Client: The target is an acid phosphatase from Prasinovirus, possibly just one domain of it. Its sequence is: MFGQAGPNDAAMFDIDDTLIWTNGEPNVPIIQLLHKMKALGYKIVIITARPGFDFAVQMTRRQLADYGIVYDYLGFTSAETKTLMKRRLGYNFVVSVGDMPTDWTDSKYYINTSSSGHNYGN

The starting binder is a nanobody of 118 residues: EVQLVESGGGLVQPGGSLRLSCAASGFTFSFYVLSWVRQAPGKGLEWIGRINVGGVTDYNPSLKSLVTISRDNSKNTLYLQMNSLRAEDTATYYCARLSGFDPFTGYWGQGTTVTVSS

Folding the sequences together gives this model.
Amino acid sequence: MFGQAGPNDAAMFDIDDTLIWTNGEPNVPIIQLLHKMKALGYKIVIITARPGFDFAVQMTRRQLADYGIVYDYLGFTSAETKTLMKRRLGYNFVVSVGDMPTDWTDSKYYINTSSSGHNYGN
Amino acid sequence: EVQLVESGGGLVQPGGSLRLSCAASGFTFSFYVLSWVRQAPGKGLEWIGRINVGGVTDYNPSLKSLVTISRDNSKNTLYLQMNSLRAEDTATYYCARLSGFDPFTGYWGQGTTVTVSS
């Protein structure tokens, strides 16, 4: 269980197969976790390997808004450079949530979303 | 099991107004984008619009002035308000939970029929 956030504490989330399944449906338990972390005062940092050109960024922002997913930072980088982006941001990452080992870096805790899904097509 | 049940259809005079309801169950309503679609007799499906989790709406441009979509998450209910109804608005109206990039793939209600006639 996570306690109240300190002033620089953050939670990191991936998008695909973490907050949103590949079929476009919301991963409701993970979105609920995101909302809970925000209510506890954590900075919400979303880092994705989606393309980072202007149109793709606009589409990604719309999809996140469509599902009520809020954030303090939205970053686009390759899977291999997610750790570098976390370090440059300078937050204390208490948890990182994602489906790939490249998500599970530089945090006190990790949540693997690939092991929670049984039916990605539902 | 996802269920969507439309109600509020019926006979209405030209120029009249009508509010359709869609009762949802079997999923966490507040986390989903919801849509209205209609089908006039002998015609294909016509997308009316959608409402996202935050209440932001997007409408078919040809219908935008005639319809308003809203939701009440406390009642798990989606609404379609229609005004200034015309004979061409006679159709079966469907509530849908659509996903992905295919505009008509998802979960559908059985529909409610609206007839606009003198």

Where does it sit on the target?

Consultant: Mainly across the target loop around Asn23 to Pro26 and two helical patches, one bearing Val28, Ile31, Gln32 and His35, the other Arg62, Asp66 and Tyr67. The binder's CDR1 loop meets the first patch, CDR2 the second, and CDR3 the target loop. Numbering is sequential along each chain, with no antibody scheme. The structures and binding effects are all computed, not measured, and may be mistaken.

Client: Is the G54V variant a weaker or stronger partner for the target?

Consultant: Stronger, the prediction says. Binder Gly54 in CDR2 has no steady contact, whereas valine brushes the target's Ala65 and Gly68. A small nonpolar side chain may cover surface that glycine leaves open. G54V joins the parent sequence, meaning the best design so far, on which each new variant is built.

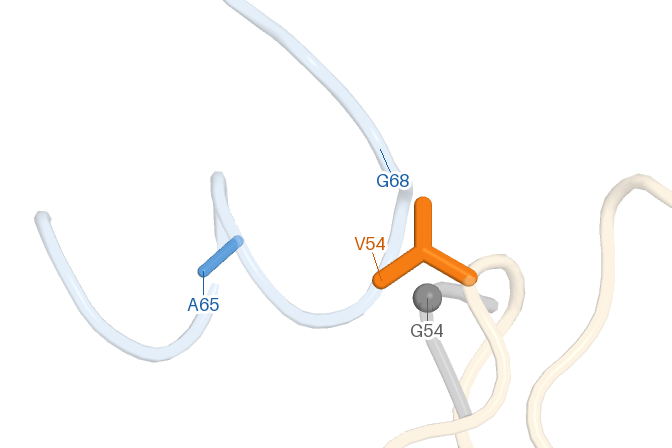
G54V beside target Ala65 and Gly68, with the old residue in gray, the new in orange and the target's residues in blue. Each close-up shows one of several predicted models, with close polar atoms joined by dashes; some don't hold up in repeat predictions, and the text doesn't count them.

Client: Suppose someone swaps in F31S. Would that be an upgrade for binding?

Consultant: No, a large predicted downgrade. Binder Phe31 in CDR1 rests against the target's Val28, Ile31 and Gln32, and with serine no reliable binding arrangement emerges. Serine is probably too small and polar to cover that partly hydrophobic helix face. Phe31 stays.

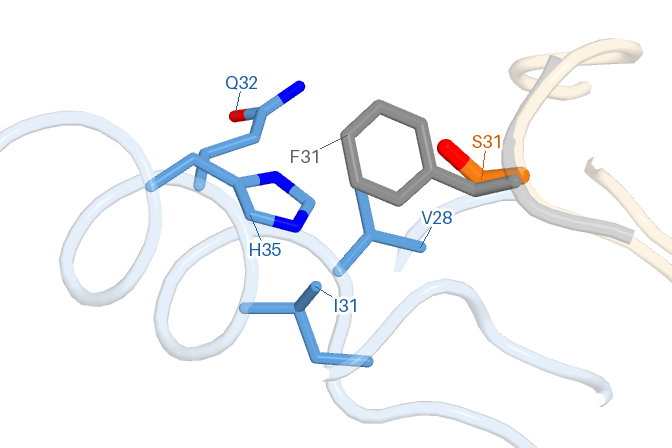
F31S beside target Val28, Ile31, Gln32 and His35.

Client: Does R50Y together with N52R favour binding or disfavour it?

Consultant: The pair is predicted to disfavour it heavily. In CDR2, binder Arg50 forms a salt bridge with target Asp66, despite lying near the target's like-charged Arg62, and binder Asn52 also touches Asp66. The variant cannot be placed with confidence. Losing the salt bridge is a plausible cause, but the two swaps can't be judged separately.

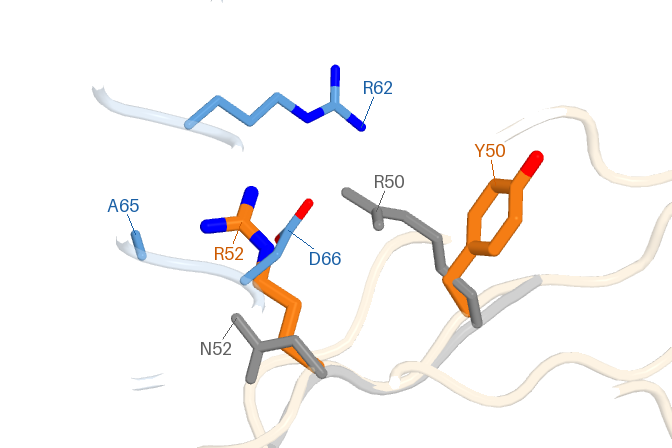
R50Y and N52R laid onto the parent's pose, with target Arg62, Ala65 and Asp66.

Client: Suppose F27Y and R97K are introduced into the binder. What happens to its binding?

Consultant: It is expected to weaken. Binder Phe27 in CDR1 grazes target Gly121 and Asn122, while Arg97 in CDR3 makes a salt bridge to target Glu25 and a hydrogen bond to the Gly121 backbone. The variant's contacts are uncertain. Lysine keeps the charge but lacks arginine's reach and spread of hydrogen bond donors, which may matter, though F27Y could contribute too.

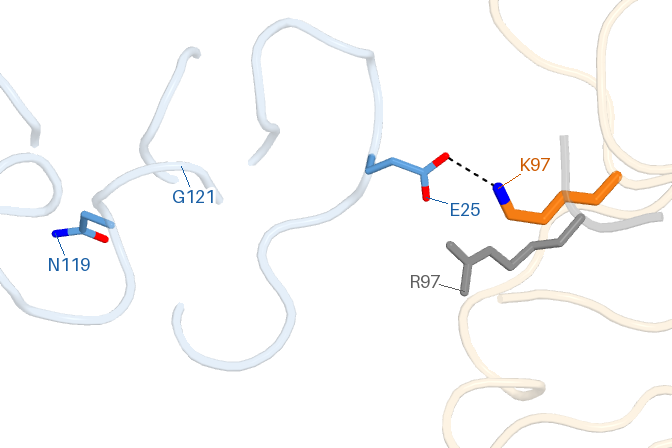
R97K with target Glu25, Asn119 and Gly121.

Client: Is the variant with F27S and F31S worse at binding than the parent sequence?

Consultant: Yes, far worse in the prediction. CDR1 gives up both the ring near target Gly121 and Asn122 and the ring on the Val28 helix, and no convincing complex remains. F31S is already very damaging alone, so this says little about binder position 27.

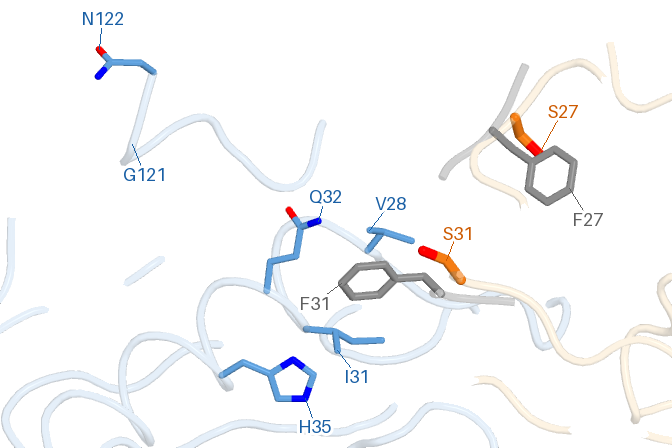
F27S and F31S with target Val28, Ile31, Gln32, His35, Gly121 and Asn122.

Client: Does V53F improve binding, or is it a liability?

Consultant: It's a serious liability, as modelled. Binder Val53 in CDR2 nestles against target Asp66 and Tyr67, and its backbone hydrogen bonds to that of Asp66. With phenylalanine the binder's position is unresolved. Backbone pairing needs a close approach, which a bulky ring may prevent.

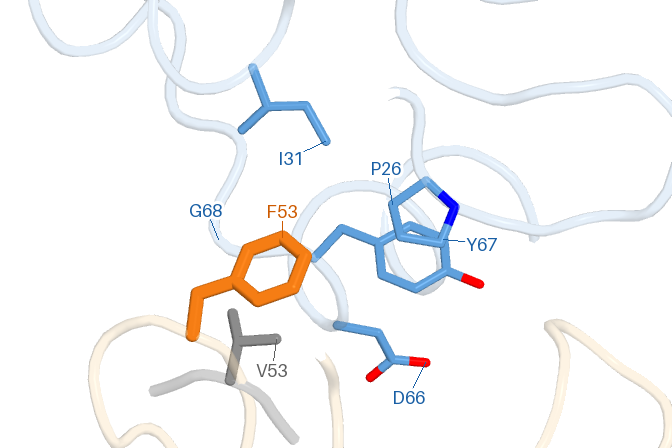
V53F with target Pro26, Ile31, Asp66, Tyr67 and Gly68.

Client: Is the Y32F variant a weaker or stronger partner?

Consultant: Apparently neither, as predicted binding is about the same. Either ring at this CDR1 position lies against target Pro26 and Val28, suggesting that the hydroxyl adds little. The parent sequence keeps Tyr32.

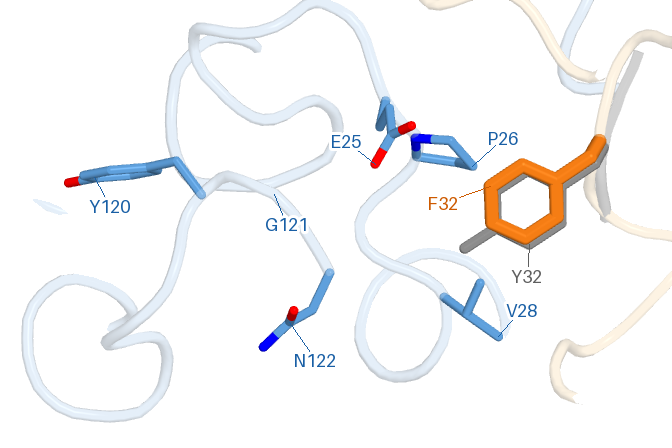
Y32F among target residues including Glu25, Pro26 and Val28.

Client: Suppose someone swaps in both F31Y and F101Y. Is that an upgrade?

Consultant: Yes, a predicted upgrade. Binder Tyr31 keeps the contacts with target Val28, Ile31 and Gln32, and also touches His35 and hydrogen bonds to it. In CDR3, binder Phe101 lies on target Asn23 and Gly24. Tyr101 extends that to Thr22 and Gln63, and hydrogen bonds to Gln63 and the target's own Arg50. Each hydroxyl seems to find a polar partner while its ring stays packed, although this variant can't divide the credit. Both swaps are carried forward.

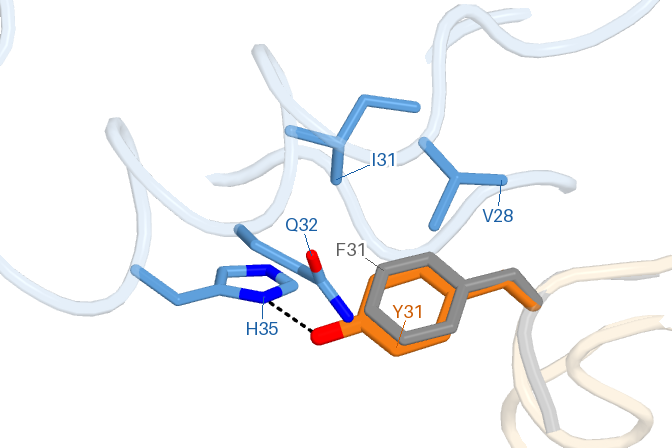
F31Y beside target Val28, Ile31, Gln32 and His35.

Client: Do D58M and R97Y together favour binding or disfavour it?

Consultant: They disfavour it, by the prediction. Two salt bridges go, from binder Asp58 in CDR2 to target Arg62 and from binder Arg97 to target Glu25. Methionine only skims Arg62, and tyrosine leans on Glu25 with no charge to match it. Binder Thr28 gains packing on target Val28, but binder Tyr32 and Tyr101 each lose some of theirs. Neutral contact seems a poor substitute for at least one of these charge pairs.

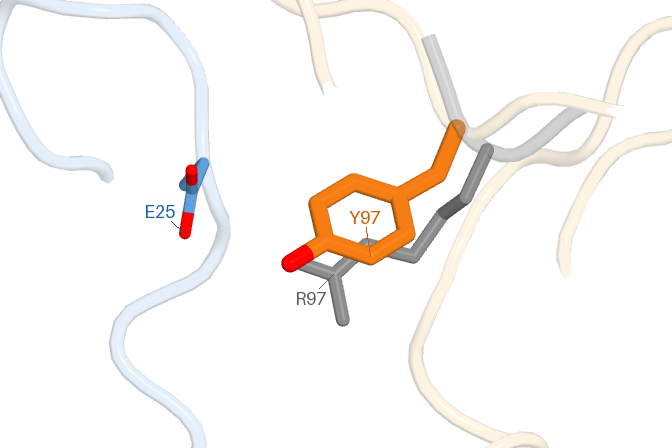
R97Y beside target Glu25.

Client: Suppose Y31F is introduced, with Tyr101 left in place. What happens to binding?

Consultant: It is predicted to weaken. Phenylalanine still covers target Val28, Ile31 and Gln32, but loses the contact and hydrogen bond with His35. Binder Tyr101 also loses its packing on target Thr22, Asn23 and Gly24. This single swap shows the Tyr31 hydroxyl contributing in the model, perhaps partly by steadying how the whole binder sits. Tyr31 stays.

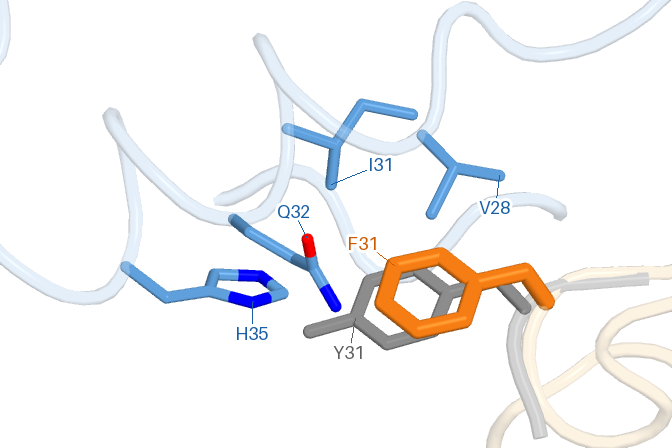
Y31F beside target Val28, Ile31, Gln32 and His35.

Client: Is the variant with S99G and G100K worse at binding than the parent sequence?

Consultant: Yes, it's computed to be much worse. In CDR3, binder Ser99 lightly touches target Asn23, and Gly100 does the same with target Asn23, Gly24 and Tyr67. The variant has no dependable fit. Such light contacts don't explain so large a drop. Lysine may lack room, or moving the glycine may reshape the loop.

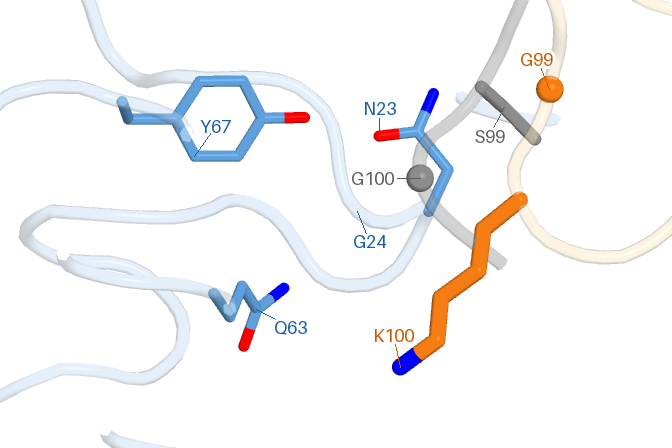
S99G and G100K laid onto the parent's pose, with target Asn23, Gly24, Gln63 and Tyr67.

Client: Does T28N combined with V53H improve binding, or is it a liability?

Consultant: It's a major predicted liability. Binder Thr28 in CDR1 only just reaches target Val28 and Gln32, whereas Val53 sits snugly against target Asp66 and Tyr67. Where the variant docks is unclear. A ring at position 53 may again be too bulky, as V53F suggests, but an effect of T28N can't be excluded.

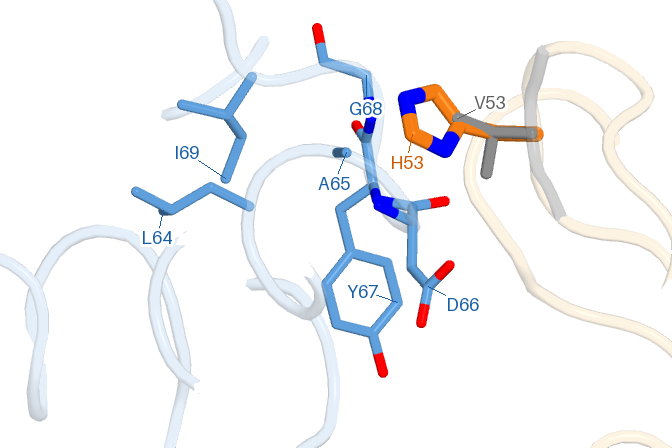
V53H laid onto the parent's pose, with target residues Leu64 through Ile69.

Client: Is the variant with Y31I and R50Y a weaker or stronger partner?

Consultant: Much weaker, it appears from the modelling. It removes both binder Tyr31's hydrogen bond to target His35 and binder Arg50's salt bridge to target Asp66, and leaves no trustworthy pose. Either loss could matter. Both variants containing R50Y fare badly, but neither isolates it.

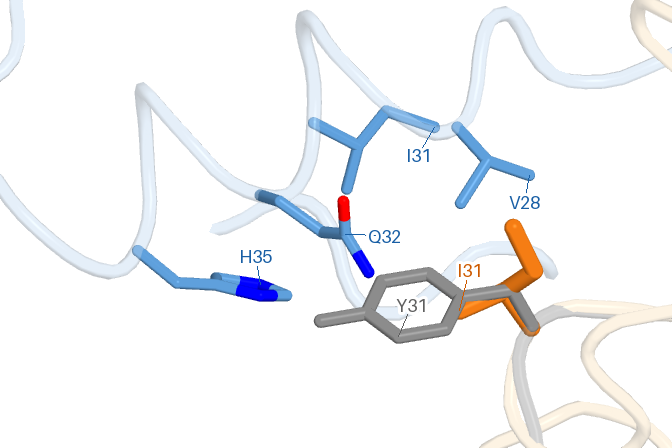
Y31I laid onto the parent's pose, with target Val28, Ile31, Gln32 and His35.

Client: Suppose someone swaps in Y32V. Would that be an upgrade?

Consultant: No, a steep downgrade is expected. Binder Tyr32 spans target Pro26 and Val28, and with valine the complex is poorly defined. Since phenylalanine is tolerated, the likely need is a broad ring, which short, branched valine cannot imitate.

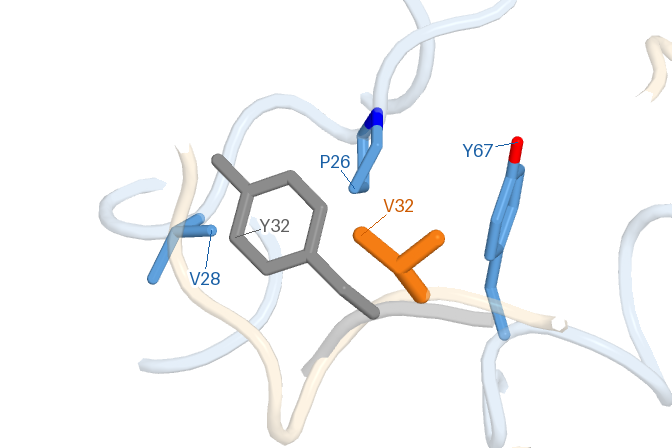
Y32V with target Pro26, Val28 and Tyr67.

Client: Does Y31L favour binding or disfavour it?

Consultant: It strongly disfavours predicted binding. Binder Tyr31 stretches along the target helix from Val28 to His35, while the leucine variant finds no clear seat. Phenylalanine also lacks the hydroxyl yet costs less, so a flat aromatic shape seems to matter beyond being hydrophobic.

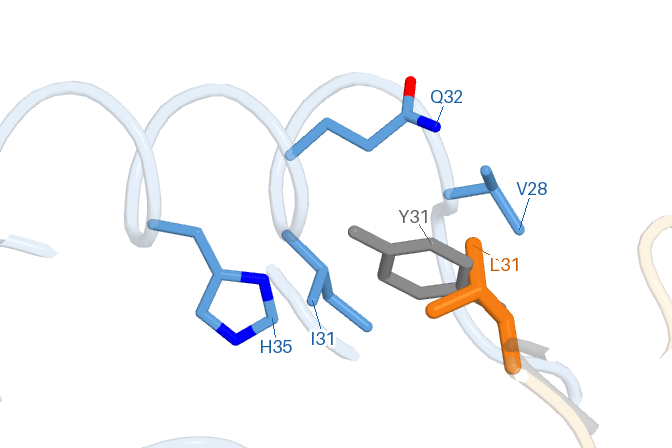
Y31L beside target Val28, Ile31, Gln32 and His35.

Client: Suppose Y32E is introduced into the binder. What happens then?

Consultant: Binding is predicted to fall sharply. The ring against target Pro26 and Val28 is gone, and no new contacts can be assigned reliably. Burying a charge on those nonpolar residues is probably costly, and nearby target Glu25 may repel it, though Y32V suggests that losing the ring is enough.

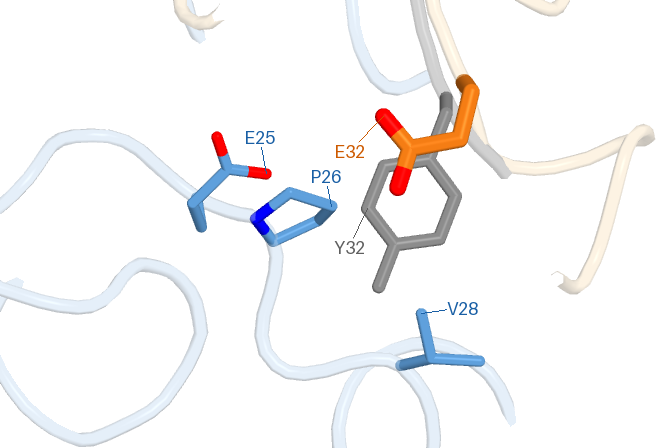
Y32E with target Glu25, Pro26 and Val28.

Client: Is the V33I variant worse at binding than the parent sequence?

Consultant: No, it's predicted to be far better. Binder Val33 in CDR1 sits against target Asp66 and Tyr67, and isoleucine touches the same two, so the contacts alone don't explain the gain. Its extra carbon may fill the space more completely. V33I is carried forward.

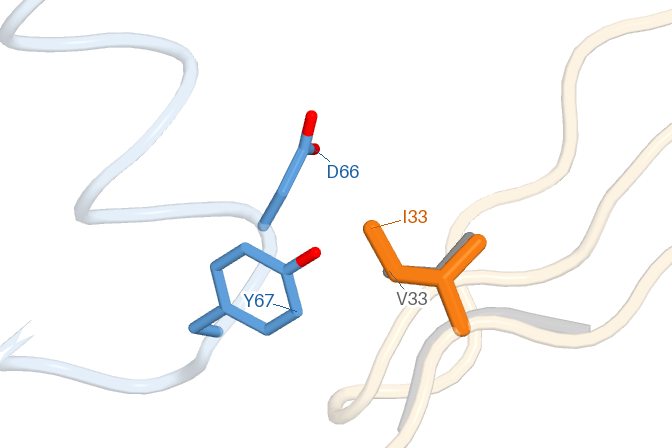
V33I beside target Asp66 and Tyr67.

Client: Which design comes out best overall?

Consultant: The one combining F31Y, V33I, G54V and F101Y. Its predicted binding is far better than the starting binder's, and its interface is modelled with confidence. Its sequence is: EVQLVESGGGLVQPGGSLRLSCAASGFTFSYYILSWVRQAPGKGLEWIGRINVVGVTDYNPSLKSLVTISRDNSKNTLYLQMNSLRAEDTATYYCARLSGYDPFTGYWGQGTTVTVSS

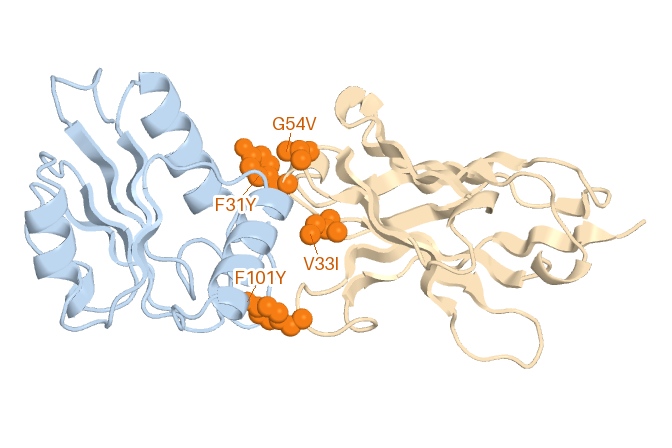
The whole final complex, with the target in pale blue, the binder in pale orange and the side chains that differ from the start as orange spheres.

Client: So what does this target want from a binder?

Consultant: The predictions favour aromatic rings at binder positions 31 and 32. Tyrosine does best at 31, covering the target's Val28 helix and hydrogen bonding to His35, while tyrosine or phenylalanine serves at 32 against target Pro26 and Val28. Around target Ala65 to Gly68 they favour compact, branched nonpolar side chains, namely binder Ile33, Val53 and Val54.

The favoured design also pairs binder Arg50 and Asn52 with target Asp66, and binder Arg97 with target Glu25. Binder Gly100 makes a backbone hydrogen bond to target Asn23, and Tyr101 bonds to target Arg50 and Gln63. These positions change only in paired swaps, so their individual worth is less certain.

On the same predictions, avoid small or aliphatic residues at binder position 31, valine or glutamate at 32 and rings at 53. Be wary, too, of removing the salt bridges or altering Ser99 and Gly100 together.